The target was a GGDEF domain-containing protein from an unclassified Bradyrhizobium.

Target sequence: MLGSLEAEWSRFQRYYRSVSVLMLDIDHFKSLNDRYGHAVGDEAIKAVAAACLDGKRKSDVVGRFGGEEFAILLPETSLSRARIVAERIRKRVMSAQIAADQIQFGVTVSIGIAEASVSMSGIDALMSAADHALYQAKAEGRNRCIAWTPPPPMNKAAE

Starting binder: MSSEEEEDAEAALARFQLVLEFLRYVTRRYKRSRENGGLSEEARAFALEQFGEVMEFFAEFARSGGPPSPELMRDLQAVLIDFLQ

Modelled complex:
Amino acid sequence: MLGSLEAEWSRFQRYYRSVSVLMLDIDHFKSLNDRYGHAVGDEAIKAVAAACLDGKRKSDVVGRFGGEEFAILLPETSLSRARIVAERIRKRVMSAQIAADQIQFGVTVSIGIAEASVSMSGIDALMSAADHALYQAKAEGRNRCIAWTPPPPMNKAAE
Amino acid sequence: MSSEEEEDAEAALARFQLVLEFLRYVTRRYKRSRENGGLSEEARAFALEQFGEVMEFFAEFARSGGPPSPELMRDLQAVLIDFLQ
């Protein structure tokens, strides 16, 4: 065994043709908490978590690493299929009617999508691409899914 | 001689390593995020449930004679312990 992360990533690229990741953030979560308190924010988190888990394959892995931030690993999933999953989650969150402390409200999520490519050195590069797309989703108005696209290759014409 | 079985084992190992690296990434981001506060009970419960599902999935795979090995399952447990600290 080579034992390096590069060796493990190379093995992955050899045996899996596609893997995608999603990075999700609850839109305006701080404002929700500031206005209605943490109990309301917790119910929003539960609704988003439920949407992430609904229809999840056993091979998919959902992680949470912030109060309102989620990440999903989608093995064996192309970018086009990952976009379908992301839109399903976004629409399920958007349509959810959430109740807490005698109020009813809705939330939305912004989602960044990235598919692993041969130019990426490992999981950190893949997640960074998805995080960049998430930032763009927020900048473009939130409540949307953005797929990361690599910049055009500088030597494209030489091919 | 059974190149398909070797490819299946290598694919299963690659999947396990990918999941492990993803969970390590999540752990690093989570620890950075919680520097300003403790682990919320909701976040801890969610993480334990997801780690449990991953552990169960790979434990079933290992019992059927496929990868990952018991040593690799302990690597996954170590990631969980690191996440909770």
């Amino acid at each position: 065994m080579l034992g390096s992360l590069e060796a493990e990533w190379s093995r992955f690229q050899r045996y899996y043709r596609s893997v995608s990741v999603l990075m999700l953030d609850i839109d305006h979560f701080k404002s929700l908490n500031d206005r209605y308190g943490h109990a309301v924010g917790d119910e929003a988190i539960k609704a988003v978590a439920a949407a992430c888990l609904d229809g999840k394959r056993k091979s998919d892995v959902v992680g949470r690493f912030g109060g309102e931030e989620f990440a999903i690993l989608l093995p064996e999933t192309s970018l086009s299929r990952a976009r379908i999953v992301a839109e399903r989650i976004r629409k399920r969150v958007m349509s959810a009617q959430i109740a807490a402390d005698q109020i009813q409200f809705g939330v939305t999520v912004s989602i960044g999508i990235a598919e692993a490519s041969v130019s990426m050195s490992g999981i950190d590069a893949l997640m960074s691409a998805a995080d960049h797309a998430l930032y763009q989703a927020k900048a473009e108005g939130r409540n949307r899914c953005i797929a990361w696209t690599p910049p055009p290759p500088m030597n494209k014409a030489a091919e | 001689m059974s190149s398909e079985e070797e490819e299946d084992a290598e694919a299963a190992l690659a999947r396990f390593q990918l999941v492990l690296e993803f969970l390590r990434y999540v752990t690093r981001r989570y620890k950075r995020s919680r520097e300003n506060g403790g682990l919320s009970e909701e976040a801890r419960a969610f993480a334990l449930e997801q780690f449990g599902e991953v552990m169960e999935f790979f434990a079933e795979f290992a019992r059927s004679g496929g990868p990952p090995s018991p040593e690799l399952m302990r690597d996954l447990q170590a990631v969980l312990i690191d996440f909770l600290q």

All structures and changes in binding described here were predicted by computation, and none was confirmed by measurement.

The first trial swapped A to F at position 11 and V to I at position 54 of the binder, and predicted affinity fell. F11 only grazed target Y15, Y16 and E76, while I54 lay against target V61 as valine had. The contacts did not explain the decline, and the starting design remained the running best.

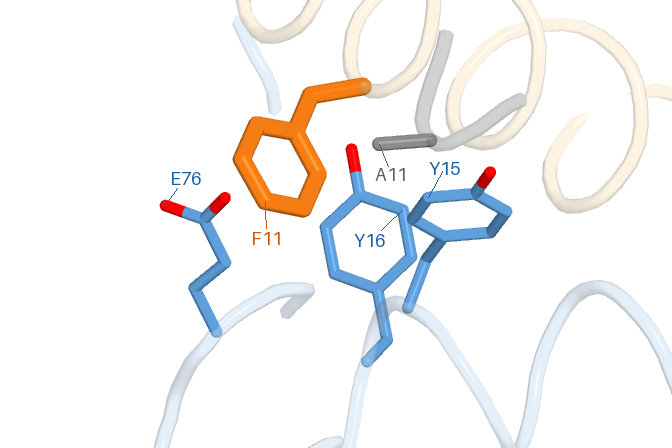
A to F at binder position 11 near target Y15, Y16 and E76, with the old side chain gray, the new one orange and target residues blue. Throughout, dashed lines are the polar contacts of just the one model drawn; the discussion ignores those that don't recur across predictions.

Incorporating V to M at position 26 and R to N at position 28 was predicted to reduce affinity sharply. V26 had rested on target G63, and the longer methionine also reached R64, F65 and A71. N28 lost the arginine's salt bridge to target D124. Methionine may have been too bulky over the target's strand, but neither swap was tested alone.

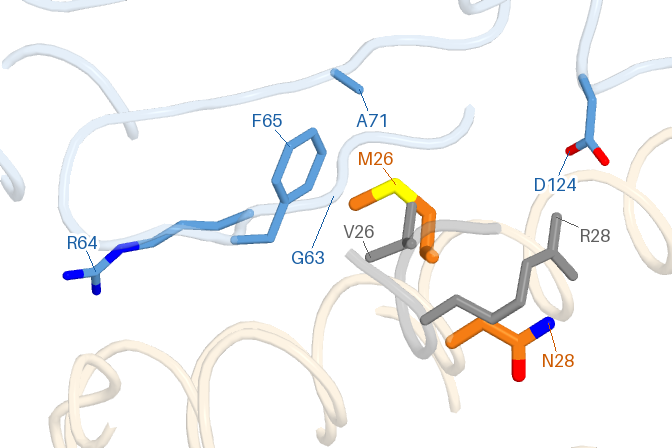
V to M at position 26 and R to N at position 28, with target G63, R64, F65, A71 and D124.

Modelling of R to W at position 29, V to F at position 54 and F to R at position 57 placed the variant far below the running best. It could not be positioned reliably on the target. The swaps removed the arginine that paired with target E69, enlarged the side chain against target V61 and put a positive charge near target K58, any of which might have contributed.

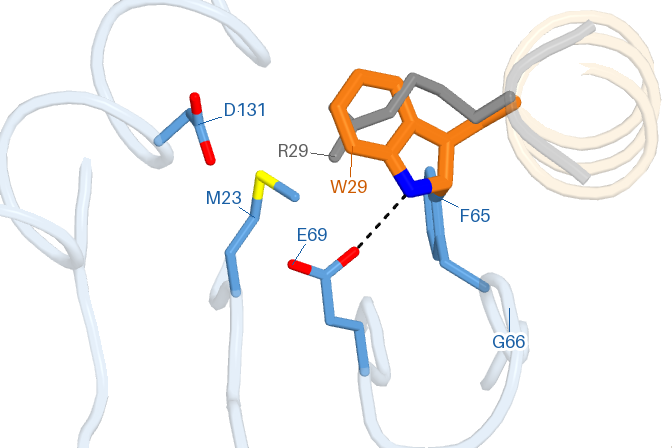
R to W at position 29, with target M23, F65, G66, E69 and D131.

Together, Y to S at position 25, F to H at position 46 and E to R at position 60 were expected to weaken binding greatly. S25 traded packing on target M127 for a hydrogen bond to D124. F46 had nestled among target A49, L53, V62, R64 and F70, but histidine kept only R64, and R60 found no lasting partner. Polar side chains were probably poor replacements on these largely hydrophobic surfaces.

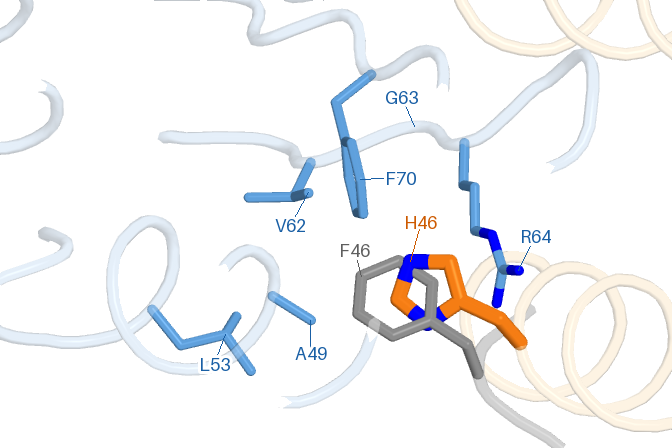
F to H at position 46, with target A49, L53, V62, G63, R64 and F70.

With V to E at position 19, E to A at position 21 and Q to K at position 50, the target was predicted to find the binder a much looser partner. A21 still touched target I123, while K50 lost glutamine's faint contacts. E19 set a carboxylate against hydrophobic target V61, plausibly a costly place to shed water. New salt bridges elsewhere did not compensate.

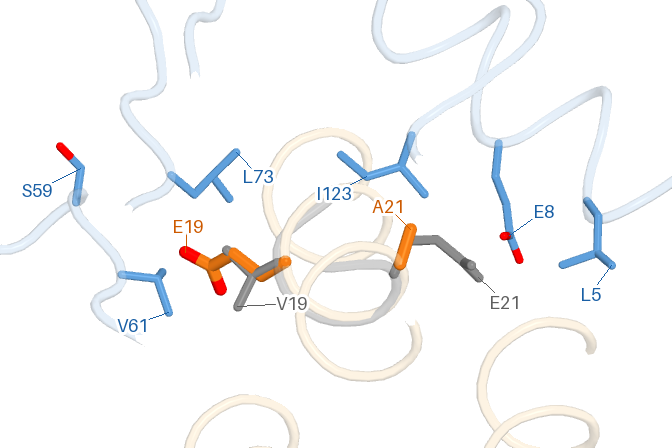
V to E at position 19 and E to A at position 21, with target residues including V61, L73 and I123.

Bearing A to L at position 11, F to N at position 22 and S to Y at position 33, the binder was computed to bind far less strongly. No dependable arrangement of the complex emerged. A11 and S33 had been marginal contacts, whereas F22 had covered target V61, A71, I72, L73 and M127. Losing that ring was the likeliest cause, though it was not isolated.

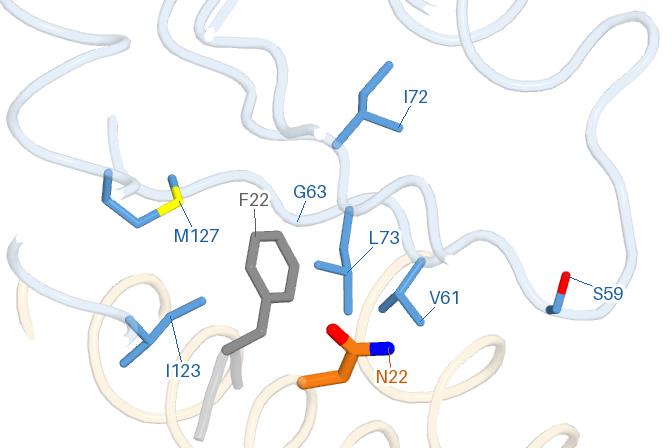
F to N at position 22, laid onto the earlier design's pose, with target residues including V61, I72, L73 and M127.

After R to D at position 15, Y to W at position 30 and Q to L at position 50, predicted affinity dropped steeply. R15 had hydrogen-bonded to and leaned on target Y16, which a short aspartate could hardly imitate, and Y30 had lain against target F65. The variant's placement was too uncertain to show what became of either contact.

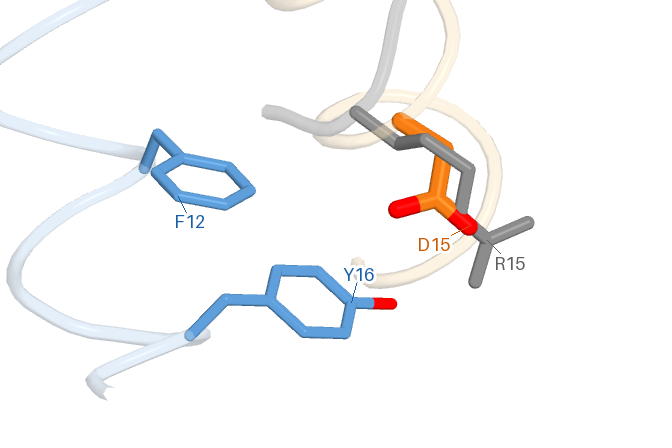
R to D at position 15, with target F12 and Y16.

Introducing A to Q at position 45, M to R at position 55 and F to L at position 57 was predicted to boost affinity. Positions 45 and 55 stayed clear of the target, L57 lay against target K58 as phenylalanine had, and binder Q50 settled onto target V62. The gain may have been indirect and could not be assigned to one swap. All three were carried forward in the new running best.

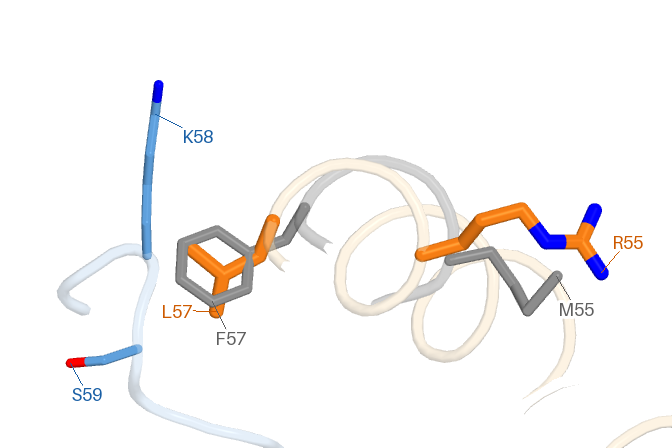
F to L at position 57 and M to R at position 55, with target K58 and S59.

Computation placed the variant with L to T at position 18 and V to I at position 79 above the running best. L18 had touched target W9, F12, V19 and L73, while the smaller threonine kept only L73. Position 79 made no lasting target contact with either side chain. These contacts did not account for the improvement, but both swaps were kept in the running best.

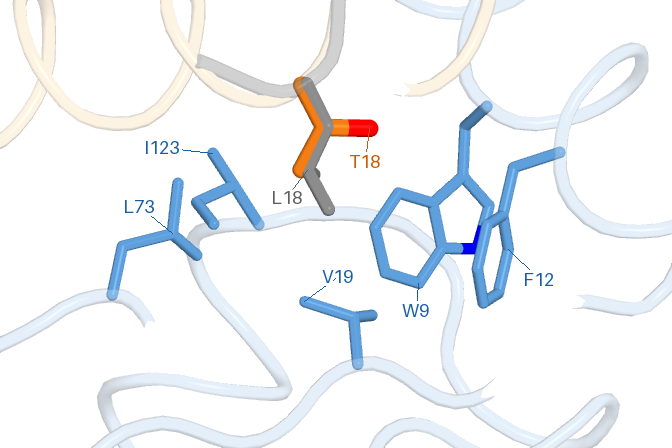
L to T at position 18, with target W9, F12, V19, L73 and I123.

Swapping R to Q at position 28 and Q to E at position 50 was expected to weaken binding severely. Q28 gave up the salt bridge to target D124. E50 still lay on target V62 and added a hydrogen bond to its backbone. A charge beside that hydrophobic residue may have cost more than the bond repaid, although the two swaps were not separated.

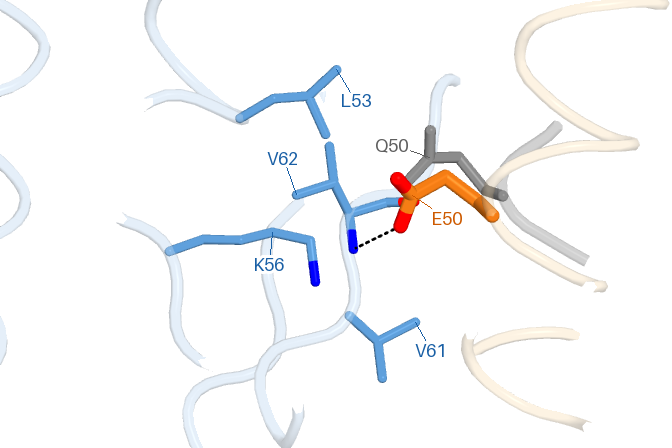
Q to E at position 50, with target L53, K56, V61 and V62.

Given S to A at position 33 and F to L at position 46, the binder was modelled as an essentially unchanged partner for the target. A33 lost serine's hydrogen bond to the backbone of target F65. L46 shifted to target I45, K46 and A49, and formed a backbone hydrogen bond with R64. Unlike histidine, leucine apparently preserved enough hydrophobic packing. The running best was retained.

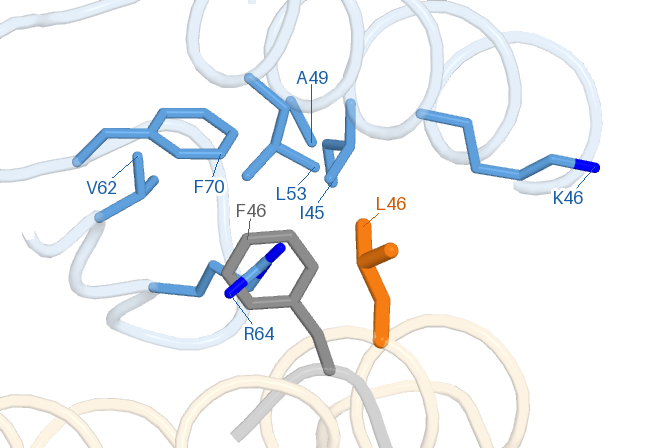
F to L at position 46, with target residues including I45, K46, A49 and R64.

Carrying A to E at position 11, S to Y at position 40 and L to D at position 57, the binder was predicted to bind much less strongly. The original residues had only brushed the target: A11 at R17, S40 at R64, and L57 at K58 and S59. The variant had no trustworthy bound position, so the cause stayed unclear.

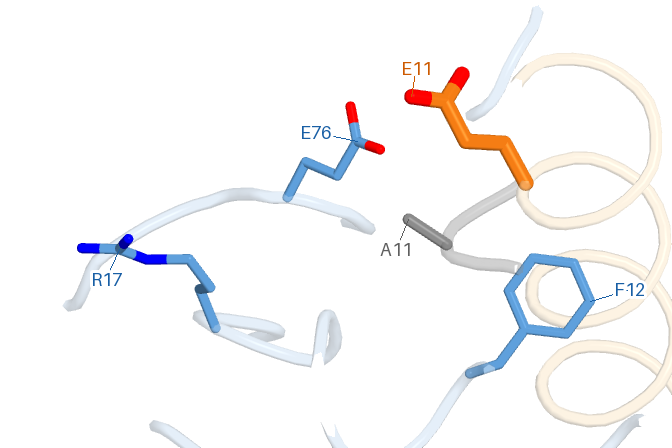
A to E at position 11, with target F12, R17 and E76.

Following R to K at position 29, S to A at position 33 and P to A at position 67, computed affinity was about the same. K29 still lay along target F65 but lost the salt bridge to E69. A33 again gave up the hydrogen bond to F65, and position 67 stayed off the interface. Neither polar link appeared essential, and the running best stood.

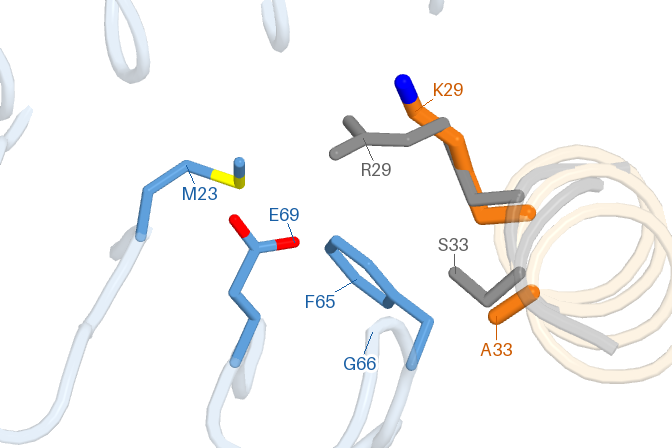
R to K at position 29 and S to A at position 33, with target M23, F65, G66 and E69.

Incorporating E to R at position 10 and A to I at position 47 was predicted to cut affinity substantially. E10 had paired with target R11 and rested on Y15. Arginine instead bridged to target E8 and touched F12, but brought its positive charge close to R11. I47 merely grazed target R64. The charge reversal was the more evident suspect.

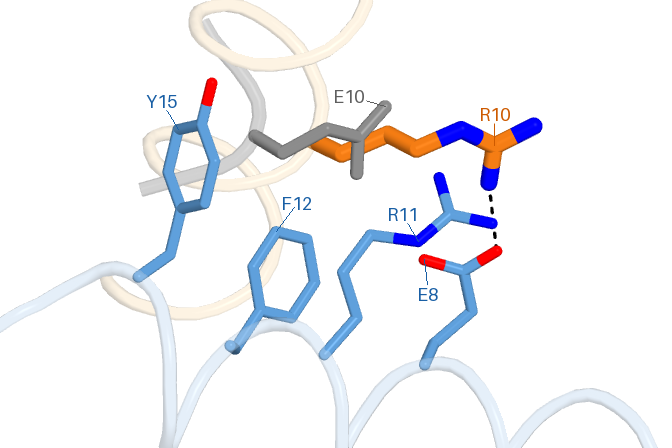
E to R at position 10, with target E8, R11, F12 and Y15.

Modelling put V to I at position 19, A to I at position 47 and F to L at position 58 far below the running best. V19 had fitted against target V61 and L73, while the other two positions had no regular target partner. Larger branched side chains might have crowded the interface or the binder's own helices, but no credible complex emerged to show it.

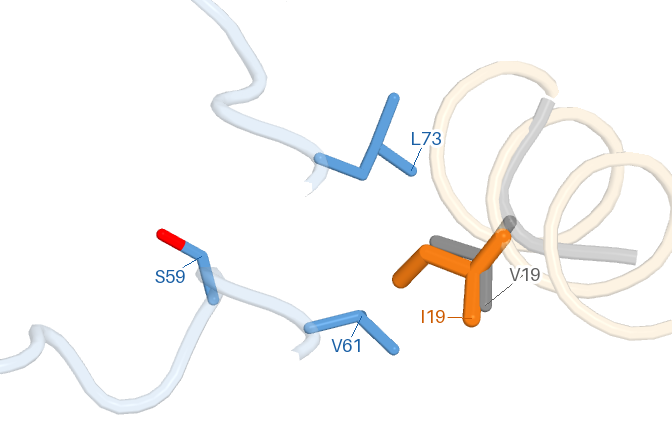
V to I at position 19, with target S59, V61 and L73.

The combination of Q to I at position 17, A to Q at position 43 and L to W at position 57 was expected to weaken binding greatly. I17 added target L2 to the existing contact with E8. Q43 stayed on target R64 and hydrogen-bonded to the backbone of G66, and W57 pressed on target S59. The contacts looked richer and did not explain the loss.

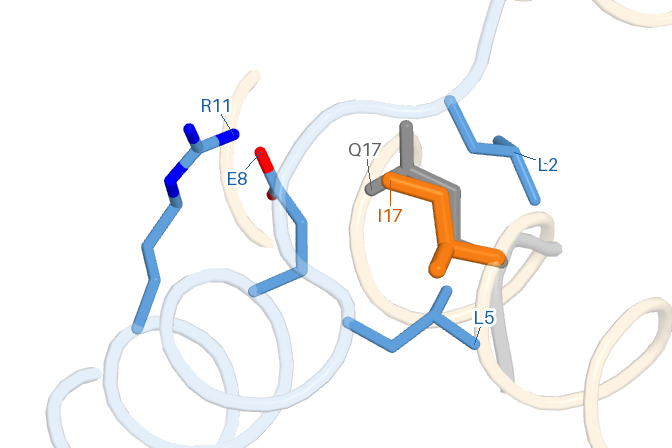
Q to I at position 17, with target L2, L5, E8 and R11.

With E to R at position 10 and Y to F at position 30, the target was predicted to find a far looser partner. F30 kept tyrosine's contact with target F65. R10 stayed on target Y15 but lost the salt bridge to R11. A second steep decline with this charge reversal suggested that position 10 favored an acid, although it was never swapped alone.

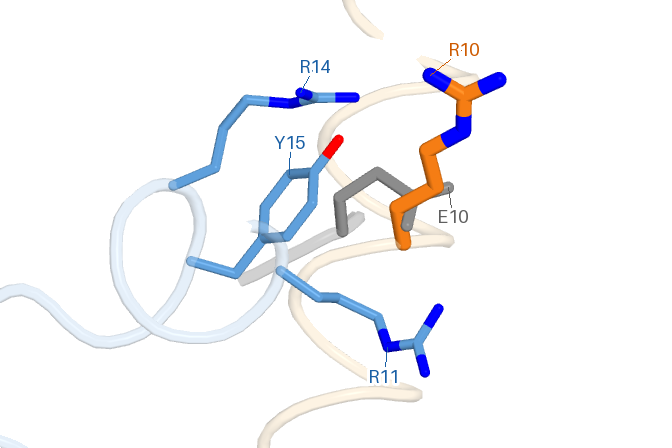
E to R at position 10, with target R11, R14 and Y15.

Bearing A to F at position 11, R to G at position 28 and L to V at position 39, the binder had roughly unchanged predicted affinity. F11 now packed against target Y15 and E76, and V39 kept the contact with target G66. G28 abandoned the salt bridge to target D124. Either that bridge was dispensable or the other swaps offset it, so its loss was an uncertain explanation for the earlier declines. These swaps were not kept.

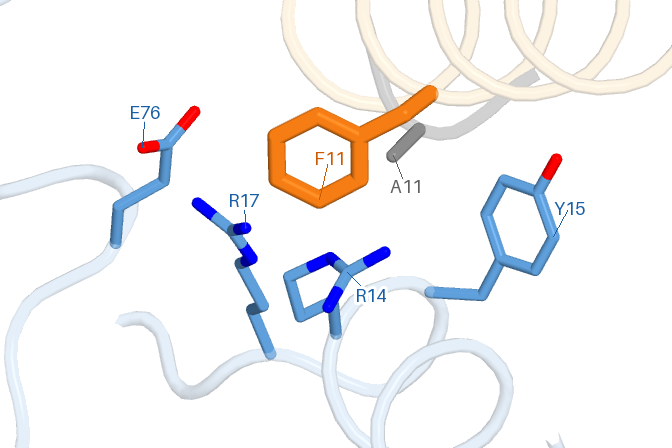
A to F at position 11, with target R14, Y15, R17 and E76.

The best design overall was predicted to bind far better than the start, with a confidently modelled interface. It carried L to T at position 18, A to Q at position 45, M to R at position 55, F to L at position 57 and V to I at position 79.

Final binder: MSSEEEEDAEAALARFQTVLEFLRYVTRRYKRSRENGGLSEEARQFALEQFGEVRELFAEFARSGGPPSPELMRDLQAILIDFLQ

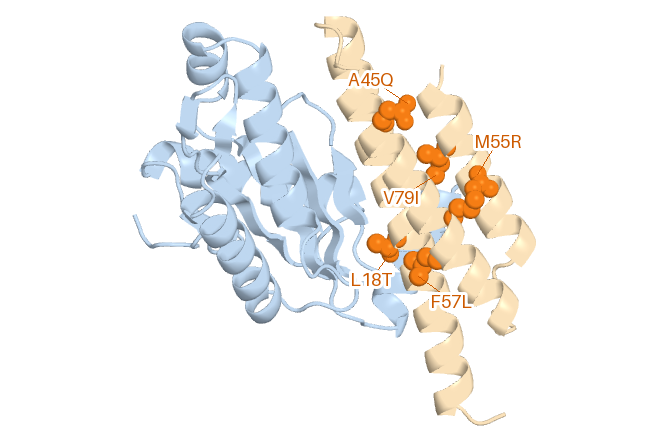
The whole final complex, with the target pale blue, the binder pale orange and side chains that differ from the start as orange spheres.

Although no swap was tested singly, the predictions favored a hydrophobic center on the binder's first two helices. F22 covered target V61, A71, I72, L73 and M127, flanked by Y25 on M127 and compact valines at positions 19, 26 and 54 over target V61 and G63. Position 46 suited phenylalanine or leucine near target A49, and position 18 did well with a small threonine against target L73. Around this center, the predictions favored an acid at position 10 facing target R11, neutral glutamine at position 50 on target V62, and R29 or K29 with Y30 against target F65. The polar links from binder positions 28, 29 and 33 could be lost in some combinations.

The predictions argued against polar replacements for the central aromatics, charges at positions 19, 50 and 57, a positive charge at position 10, and extra bulk at the valines. Added contacts alone were a poor guide to predicted affinity.